Editing a nanobody against a cyanobacterial dienelactone hydrolase domain

The surface this nanobody covers is mostly loop, with helices contributing the rest, and it mixes charged side chains with small hydrophobic patches. It belongs to a dienelactone hydrolase domain-containing protein from Cyanobacteriota. All structures and changes in binding here are computed, not measured.

Target: MSEITTQDLKLDAGDVQIDAHLAQPAAEGTYPGVIVIQEVFGVNSHIKDVTQRFAKEGYIAIAPAIYQRQAPSFAVGYTAEDLEEGRKYKEQTKASELLNDIQSAINYLKSLPQCNGKFGSIGFCFGGHVVYLAATLPDIQATASFYGAGIATETPGGGEPTITRTKDIKGTIYAFFGTEDPLIPLDQVDQIEAELKKQNIPHRVFRYDGADHGFFCDQRASYNPTAAQDAWERVKGLFQETLKQ

Starting nanobody: QVQLQESGGGLVQAGESLRLSCAASGGTFSFRRMGWFRQAPGKEREFVASILRRRGKEYAMDFVKGRFTISRDNSKNTLYLQMNSLKPEDTAVYYCAAIRLRAGTTSLYLEIYWGQGTQVTVSS

The predicted pose of the binder on its target:
Amino acid sequence: MSEITTQDLKLDAGDVQIDAHLAQPAAEGTYPGVIVIQEVFGVNSHIKDVTQRFAKEGYIAIAPAIYQRQAPSFAVGYTAEDLEEGRKYKEQTKASELLNDIQSAINYLKSLPQCNGKFGSIGFCFGGHVVYLAATLPDIQATASFYGAGIATETPGGGEPTITRTKDIKGTIYAFFGTEDPLIPLDQVDQIEAELKKQNIPHRVFRYDGADHGFFCDQRASYNPTAAQDAWERVKGLFQETLKQ
Amino acid sequence: QVQLQESGGGLVQAGESLRLSCAASGGTFSFRRMGWFRQAPGKEREFVASILRRRGKEYAMDFVKGRFTISRDNSKNTLYLQMNSLKPEDTAVYYCAAIRLRAGTTSLYLEIYWGQGTQVTVSS
Repeated sequence: MSEITTQDLKLDAGDVQIDAHLAQPAAEGTYPGVIVIQEVFGVNSHIKDVTQRFAKEGYIAIAPAIYQRQAPSFAVGYTAEDLEEGRKYKEQTKASELLNDIQSAINYLKSLPQCNGKFGSIGFCFGGHVVYLAATLPDIQATASFYGAGIATETPGGGEPTITRTKDIKGTIYAFFGTEDPLIPLDQVDQIEAELKKQNIPHRVFRYDGADHGFFCDQRASYNPTAAQDAWERVKGLFQETLKQ
Repeated sequence: QVQLQESGGGLVQAGESLRLSCAASGGTFSFRRMGWFRQAPGKEREFVASILRRRGKEYAMDFVKGRFTISRDNSKNTLYLQMNSLKPEDTAVYYCAAIRLRAGTTSLYLEIYWGQGTQVTVSS
């Protein structure tokens, strides 16, 4: 088991100071960066666990609180009340601010002497949509997008749907979906896959038979351990091939 | 309003069995997924088992390697957890959870319900 260190810190995003959870290997060395993007529930224990799991795998991982402008310190569980509140904050987000916050996290990691200058991102639910959007940032070489709702139909803050930015994706993207996800009809998954192919983006799209929205989170009733384990192995392979060259 | 109520917990000796029940009330419901989680003192809540209803059939999955069996009686809207060969490390509050699909104006939402919990204590 690799030892890690953790700290909570603030990122300078210009207009706001963004809370973030940082985890990194304790051993000396150079490591790629991974940006971990929350669900609608904030940077809660699940997101911190994912961040720390990447540190144990040899990454400098950071989870920025992308709800900072809406609800500082928001980090909740998985009750119906939690979901209702988190959805409200999601509706107030803007693509330009989300991209700025992710770039601020990247810039922080670049300043660390142990950073090798390669970056990936991973995100879940709302964060799955956000990392698809963030895949357009030049610094992101690999993206793991989990059950991102609305990629084909909308974008935070309004305007053309996020799928219309697919041509601007700079690296490789793996997108993960459950076949029973009522928030993301399979025809939208097909649209995403077709667009990635059309724009010649290196990609894979995974469809897990029987899996619901939120299948990766072992704190949610939707957890699917078989799908979650396979997806984790796929993400580790992607990041190893692209970020640890 | 939808309420989930667990029952069947208690104090037992290691090696014994318990059966937990979770009854749903507050209306007529069809839950697409129901499951069990547990939380030991000082630990985070952890997944135990779930059951998905799909095309009139039910698919169970569990994390406790052959000792626990999840089942559901859809006519009574009741979820069960049969716990065999109990060990002291199974001591926890056990929570029932359920997922219901809700329709909004332009989108669908997952509504998540949790019960109040039932204590299971396994002494050596």

Numbering runs sequentially along each chain, without an antibody scheme. At the start, the binder's R32, R33 and R54 face an acidic patch formed by the target's E180, D209 and D212. Framework residues and the third binding loop, CDR3, cover the target's R220 to P225, and CDR3 also reaches A80, R87 and P182. Each variant is compared with the parent sequence, the best design up to that point.

1. Problem: After L to V at position 108, how well does the nanobody bind? Solution: About as well as before, by prediction, so the parent sequence stays. This CDR3 leucine only grazes the target's P182 and L183, and valine does the same. A slightly shorter side chain probably has little to lose here.

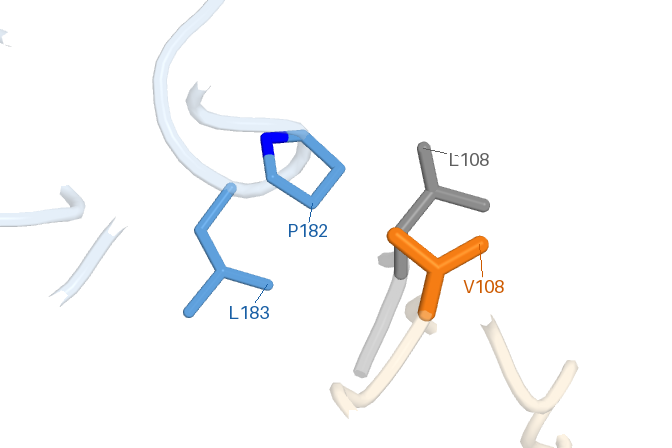
L to V at position 108 near the target's P182 and L183, with the old side chain gray, the new one orange and target residues blue. Only one of the repeated predictions is pictured each time, with dashes for its possible hydrogen bonds; some don't hold up in repeat predictions, and the text doesn't count them.

2. Problem: Is combining S to A at position 50, L to F at 108, Y to K at 109 and L to K at 110 a gain or a loss? Solution: A large predicted loss, with no reliable binding arrangement. Binder S50 and L108 are marginal contacts, but Y109 rests against the target's R87, and L110 against P182 and H213. Lysines may suit those surfaces poorly, though no single edit can be blamed.

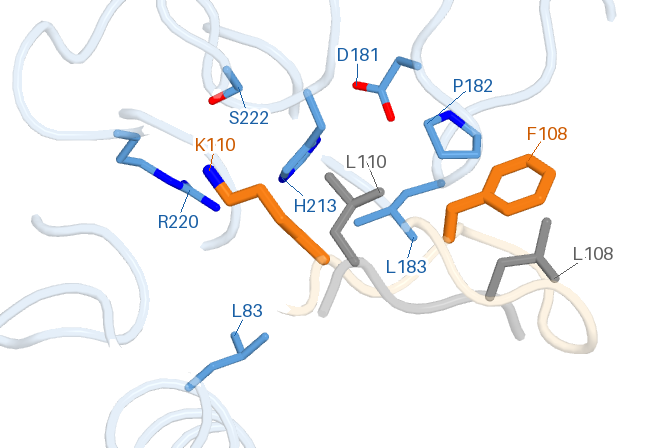
L to K at position 110 and L to F at 108, overlaid on the parent's pose, near target residues including P182, L183 and H213.

3. Problem: Would A to R at position 97 bind better or worse than the parent sequence? Solution: Far worse, in the prediction. The alanine, at the base of CDR3, sits against the target's A221, and with arginine the complex cannot be placed confidently. A long, charged side chain probably does not fit there.

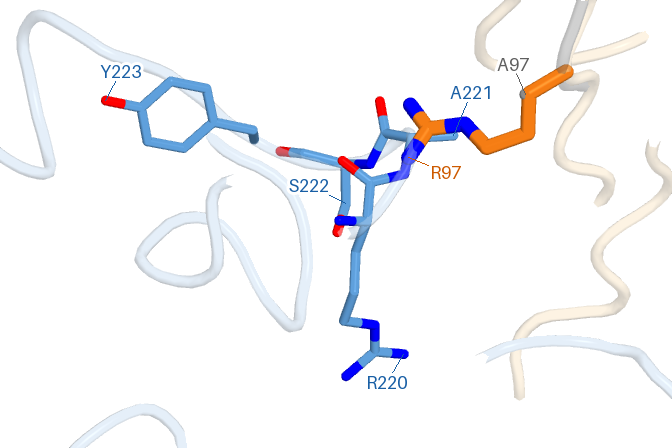
A to R at position 97, overlaid on the parent's pose, beside target residues R220 to Y223.

4. Problem: Which way does L to Y at position 110 move binding? Solution: Neither way, as modelled, and the edit is not kept. Tyrosine preserves leucine's contacts with the target's P182 and H213 and adds a hydrogen bond to the H213 backbone. The site seems to have room for a ring, but the extra bond brings no evident benefit.

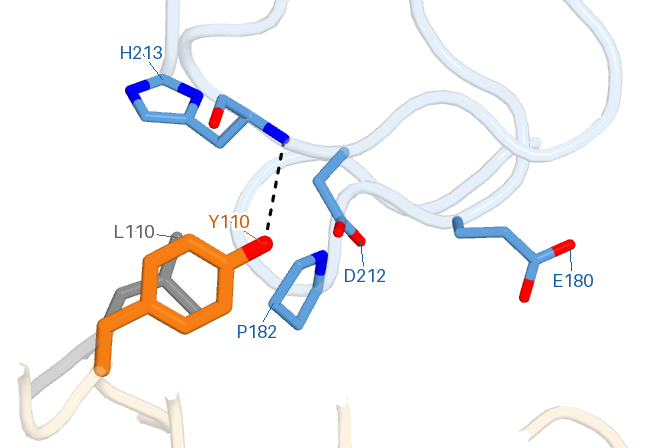
L to Y at position 110, with the target's E180, P182, D212 and H213.

5. Problem: Is R to F at position 33 enhancing, neutral or detrimental? Solution: Detrimental to predicted affinity. This CDR1 arginine forms a salt bridge with the target's D212, hydrogen-bonds to the G210 backbone and touches S222. Phenylalanine leaves the binding arrangement uncertain. It cannot make those polar contacts, and its rigid ring may also be an awkward shape here.

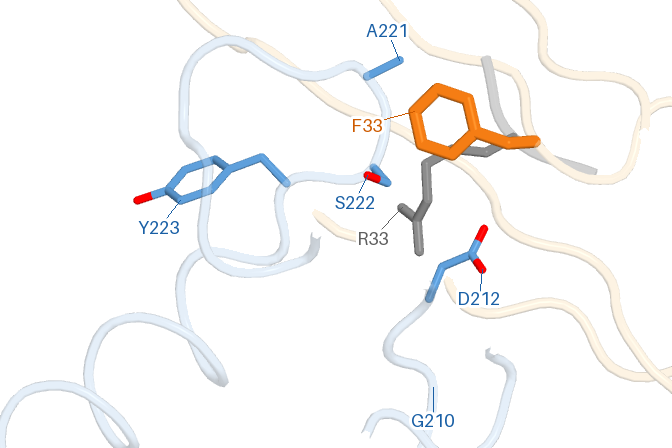
R to F at position 33, near the target's G210, D212 and S222.

6. Problem: With R to A at position 32, S to D at 50, R to M at 54 and L to F at 110, does the binder attach better? Solution: No, it is expected to attach far less well, and no dependable complex emerges. The edits remove R32's salt bridges to the target's E180 and D212, and R54's to E180 and D209. Losing both positive charges while adding a negative one plausibly hurts beside an acidic patch, but the edits are not separated.

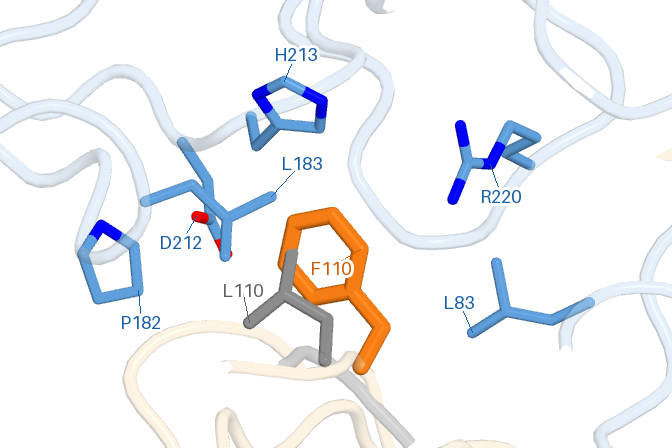
L to F at position 110, near target residues including P182, L183 and H213.

7. Problem: After R to S at position 54, how well does the nanobody bind? Solution: Better, by prediction, and this becomes the parent sequence. In CDR2, serine trades arginine's salt bridges with the target's E180 and D209 for a hydrogen bond to E180. The binder's R55 and Y59 now also engage E180, while R32 loses its salt bridge there and R33 and L52 lose contacts with G210. The gain may come from this wider rearrangement more than from serine itself.

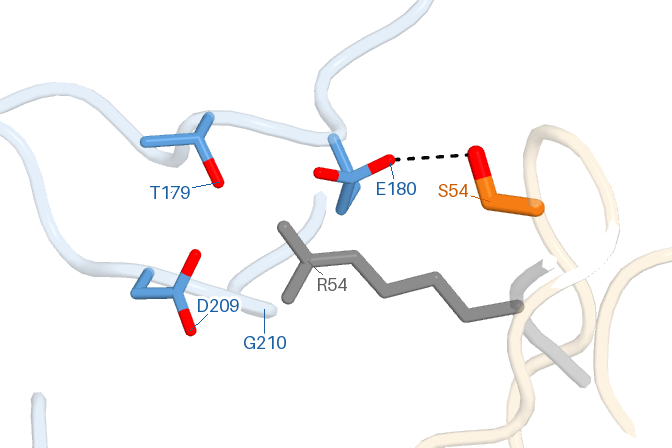
R to S at position 54, with the target's T179, E180, D209 and G210.

8. Problem: Is I to F at position 99 a gain or a loss? Solution: A large predicted loss. Both side chains touch the target's A221 from CDR3, and the variant even adds contacts, from binder I112 to target A80 and binder W114 to target T79. The contacts do not explain the drop, though the larger ring may disturb how the loop sits.

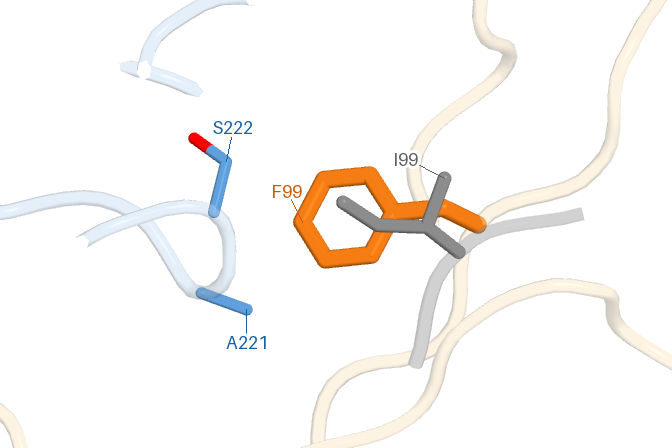
I to F at position 99, beside the target's A221 and S222.

9. Problem: Would S to R at position 50 bind better or worse than the parent sequence? Solution: Far worse, as computed, with no trustworthy placement. The CDR2 serine just brushes the target's A221 and Y223. Light contact need not mean spare room, and arginine probably crowds this loop of the target.

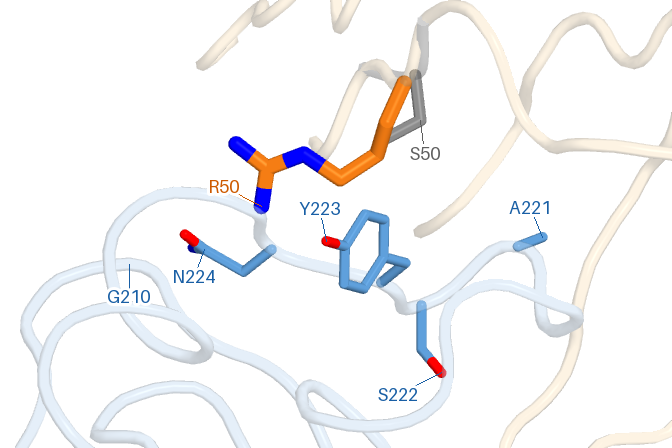
S to R at position 50, overlaid on the parent's pose, near the target's G210 and A221 to N224.

10. Problem: Which way does binding move with S to A at position 54, S to D at 107, L to G at 110 and I to K at 112? Solution: Sharply downward in the prediction, and the complex is no longer well defined. Alanine cannot keep S54's hydrogen bond to the target's E180. In the parent sequence, S107 skims the target's R87, L110 skims L83, and I112 lies against L83. Lost hydrophobic contact or a lysine near the target's R220 could contribute, but the cause is unresolved.

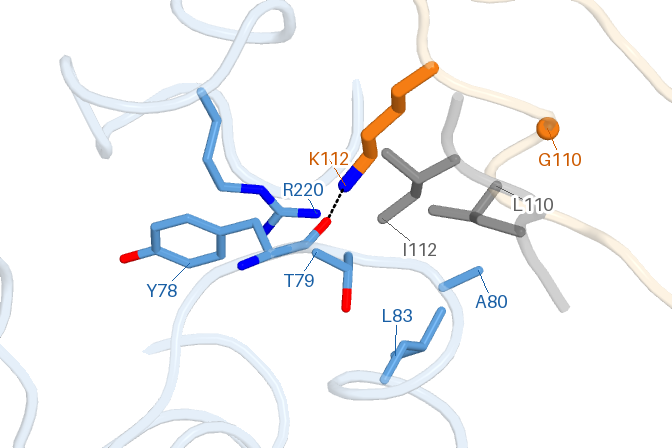
I to K at position 112 and L to G at 110, near target residues including A80, L83 and R220.

11. Problem: Is I to E at position 112 enhancing, neutral or detrimental? Solution: Strongly enhancing for predicted affinity, and the edit is carried forward. Where isoleucine touches the target's L83, glutamate lies against R220 and A221, forming a salt bridge with the former and a hydrogen bond to the latter's backbone. Binder Y109 takes up contact with L83, while R33 slips away from A221 and S222. Giving the target's arginine an acidic partner likely explains the gain.

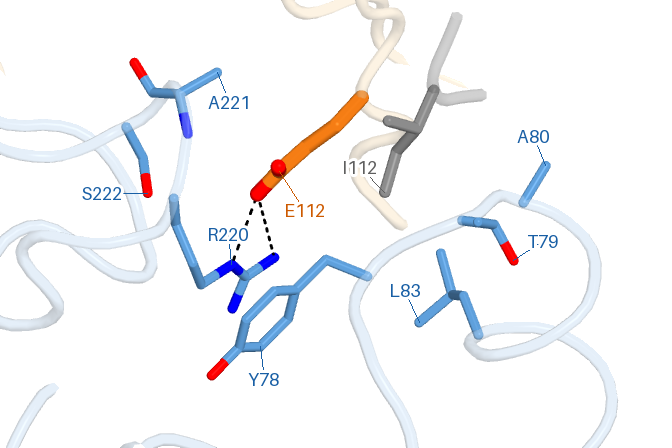
I to E at position 112, with target residues including L83, R220 and A221.

12. Problem: After L to F at position 52, does the binder attach better? Solution: No, about as before in the model, so the parent sequence stands. This CDR2 leucine touches the target's E180 and G210, and phenylalanine keeps only G210. Elsewhere, binder F63 gains the target's P225 and binder L110 loses H213, exchanges that appear to balance.

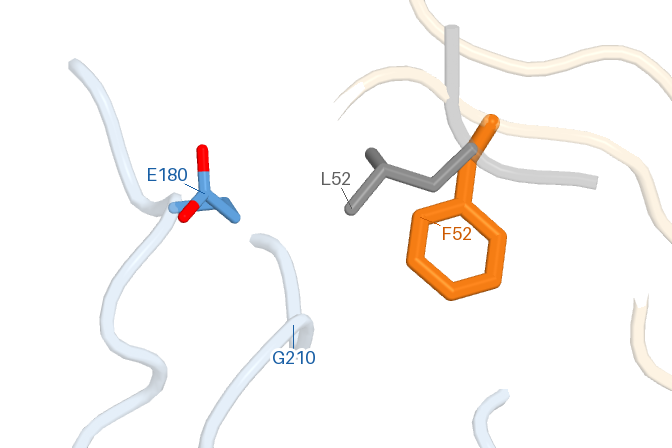
L to F at position 52, beside the target's E180 and G210.

13. Problem: After R to S at position 33, S to N at 50, A to I at 97 and T to G at 106, how well does the nanobody bind? Solution: Less well, by prediction. Serine gives up R33's bonds to the target's G210 and D212, and glycine loses T106's faint contact with E91. Binder N50 hydrogen-bonds to the target backbone at A221 and Y223, and I97 still touches A221. However, binder L110 loses the target's P182, and E112 no longer lies against R220. These losses may outweigh the new bonds, though no edit is isolated.

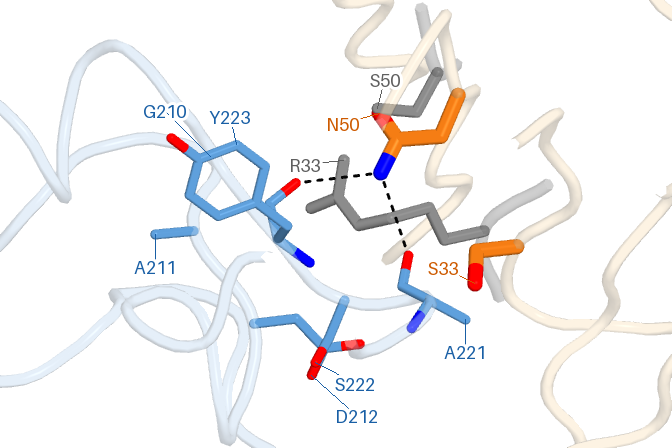
R to S at position 33 and S to N at 50, near target residues including G210, D212, A221 and Y223.

14. Problem: Is G to R at position 104 a gain or a loss? Solution: A predicted wash, and it is not kept. This CDR3 glycine has no lasting target contact. Arginine forms a salt bridge with the target's E84, and binder L108 gains a backbone hydrogen bond to R87. If the charge pair is exposed, competition from water could explain its small value.

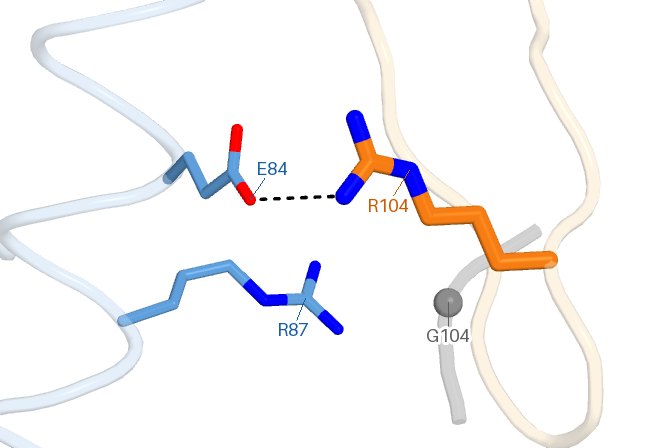
G to R at position 104, with the target's E84 and R87.

15. Problem: Would Y to L at position 109 bind better or worse than the parent sequence? Solution: About the same, as computed, so tyrosine stays. It spans the target's L83 and R87, whereas leucine keeps only R87, and binder F37 gains contact with R220. An aromatic ring seems optional here.

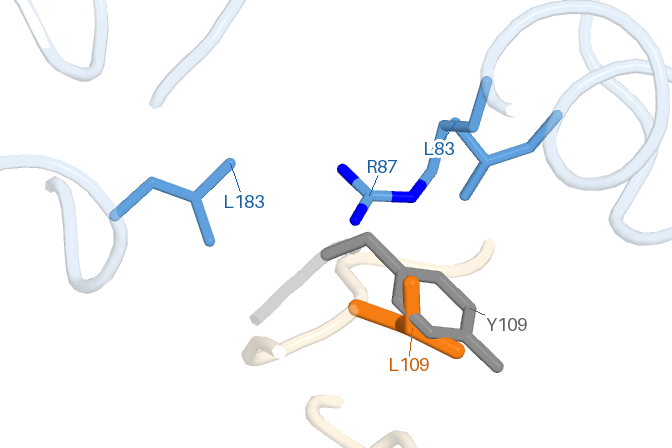
Y to L at position 109, near the target's L83, R87 and L183.

16. Problem: Which way does Y to L at position 59 move binding? Solution: Neither way in the prediction, and the parent sequence is unchanged. Tyrosine hydrogen-bonds to the target's N224 and to the backbone of D209 and G210, and touches N224 and P225. Leucine merely rests against N224. The contacts do not explain why losing so much costs so little.

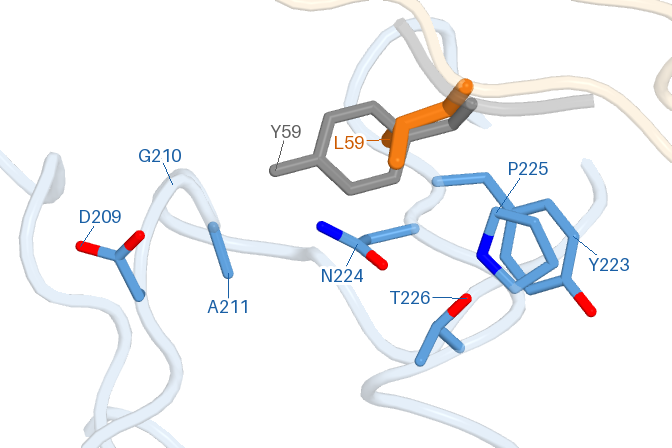
Y to L at position 59, with target residues including D209, G210, N224 and P225.

17. Problem: Is combining R to V at position 33, L to F at 52, S to R at 54 and Y to W at 109 enhancing, neutral or detrimental? Solution: Enhancing for predicted affinity, and all four are kept. Valine trades R33's bonds with the target's G210 and D212 for contact with A221. Binder F52 shifts to the target's S222, R54 restores a salt bridge with E180, and W109 covers L83 and R87 as tyrosine does. Binder F37 gains Q219 and R220, while A97 and E112 lose packing against A221. The edit at 52 is neutral alone, and reversing an earlier gain at 54 suggests that context matters, so the credit stays with the set.

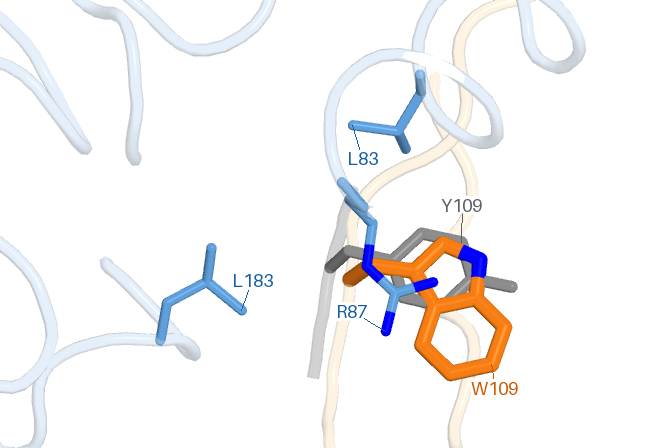
Y to W at position 109, beside the target's L83, R87 and L183.

That variant is the best overall, with a confidently modelled interface and far better predicted binding than the start. It carries V33, F52, W109 and E112, with position 54 back to arginine.

Final nanobody: QVQLQESGGGLVQAGESLRLSCAASGGTFSFRVMGWFRQAPGKEREFVASIFRRRGKEYAMDFVKGRFTISRDNSKNTLYLQMNSLKPEDTAVYYCAAIRLRAGTTSLWLEEYWGQGTQVTVSS

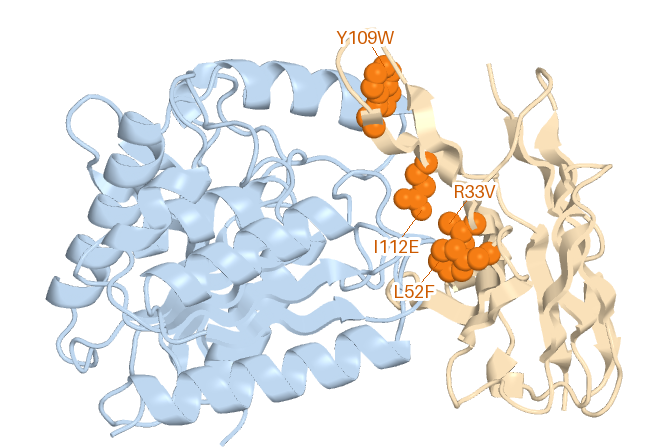
The whole final complex, with the target pale blue, the binder pale orange and side chains that differ from the start as orange spheres.

What does this target want? Most clearly, the predictions favor glutamate at binder position 112, paired with the target's R220. They also favor positive charge facing the acidic patch: in the final design, binder R32 pairs with D212, R54 with E180 and K57 with D209. Position 54 can also take serine, and position 33 can take valine in the right company, though phenylalanine alone does worse.

Around the target's Q219 to P225, the favored designs offer hydrophobic cover from binder V33, F37, F47, F52 and I99, with small residues at 50 and 97. Hydrophobic side chains at 109 and 110 suit the target's L83, R87, P182 and H213, with some freedom of shape. The predictions argue against arginine at 50 or 97 and phenylalanine at 99, and against counting on an extra hydrogen bond or salt bridge to improve binding by itself.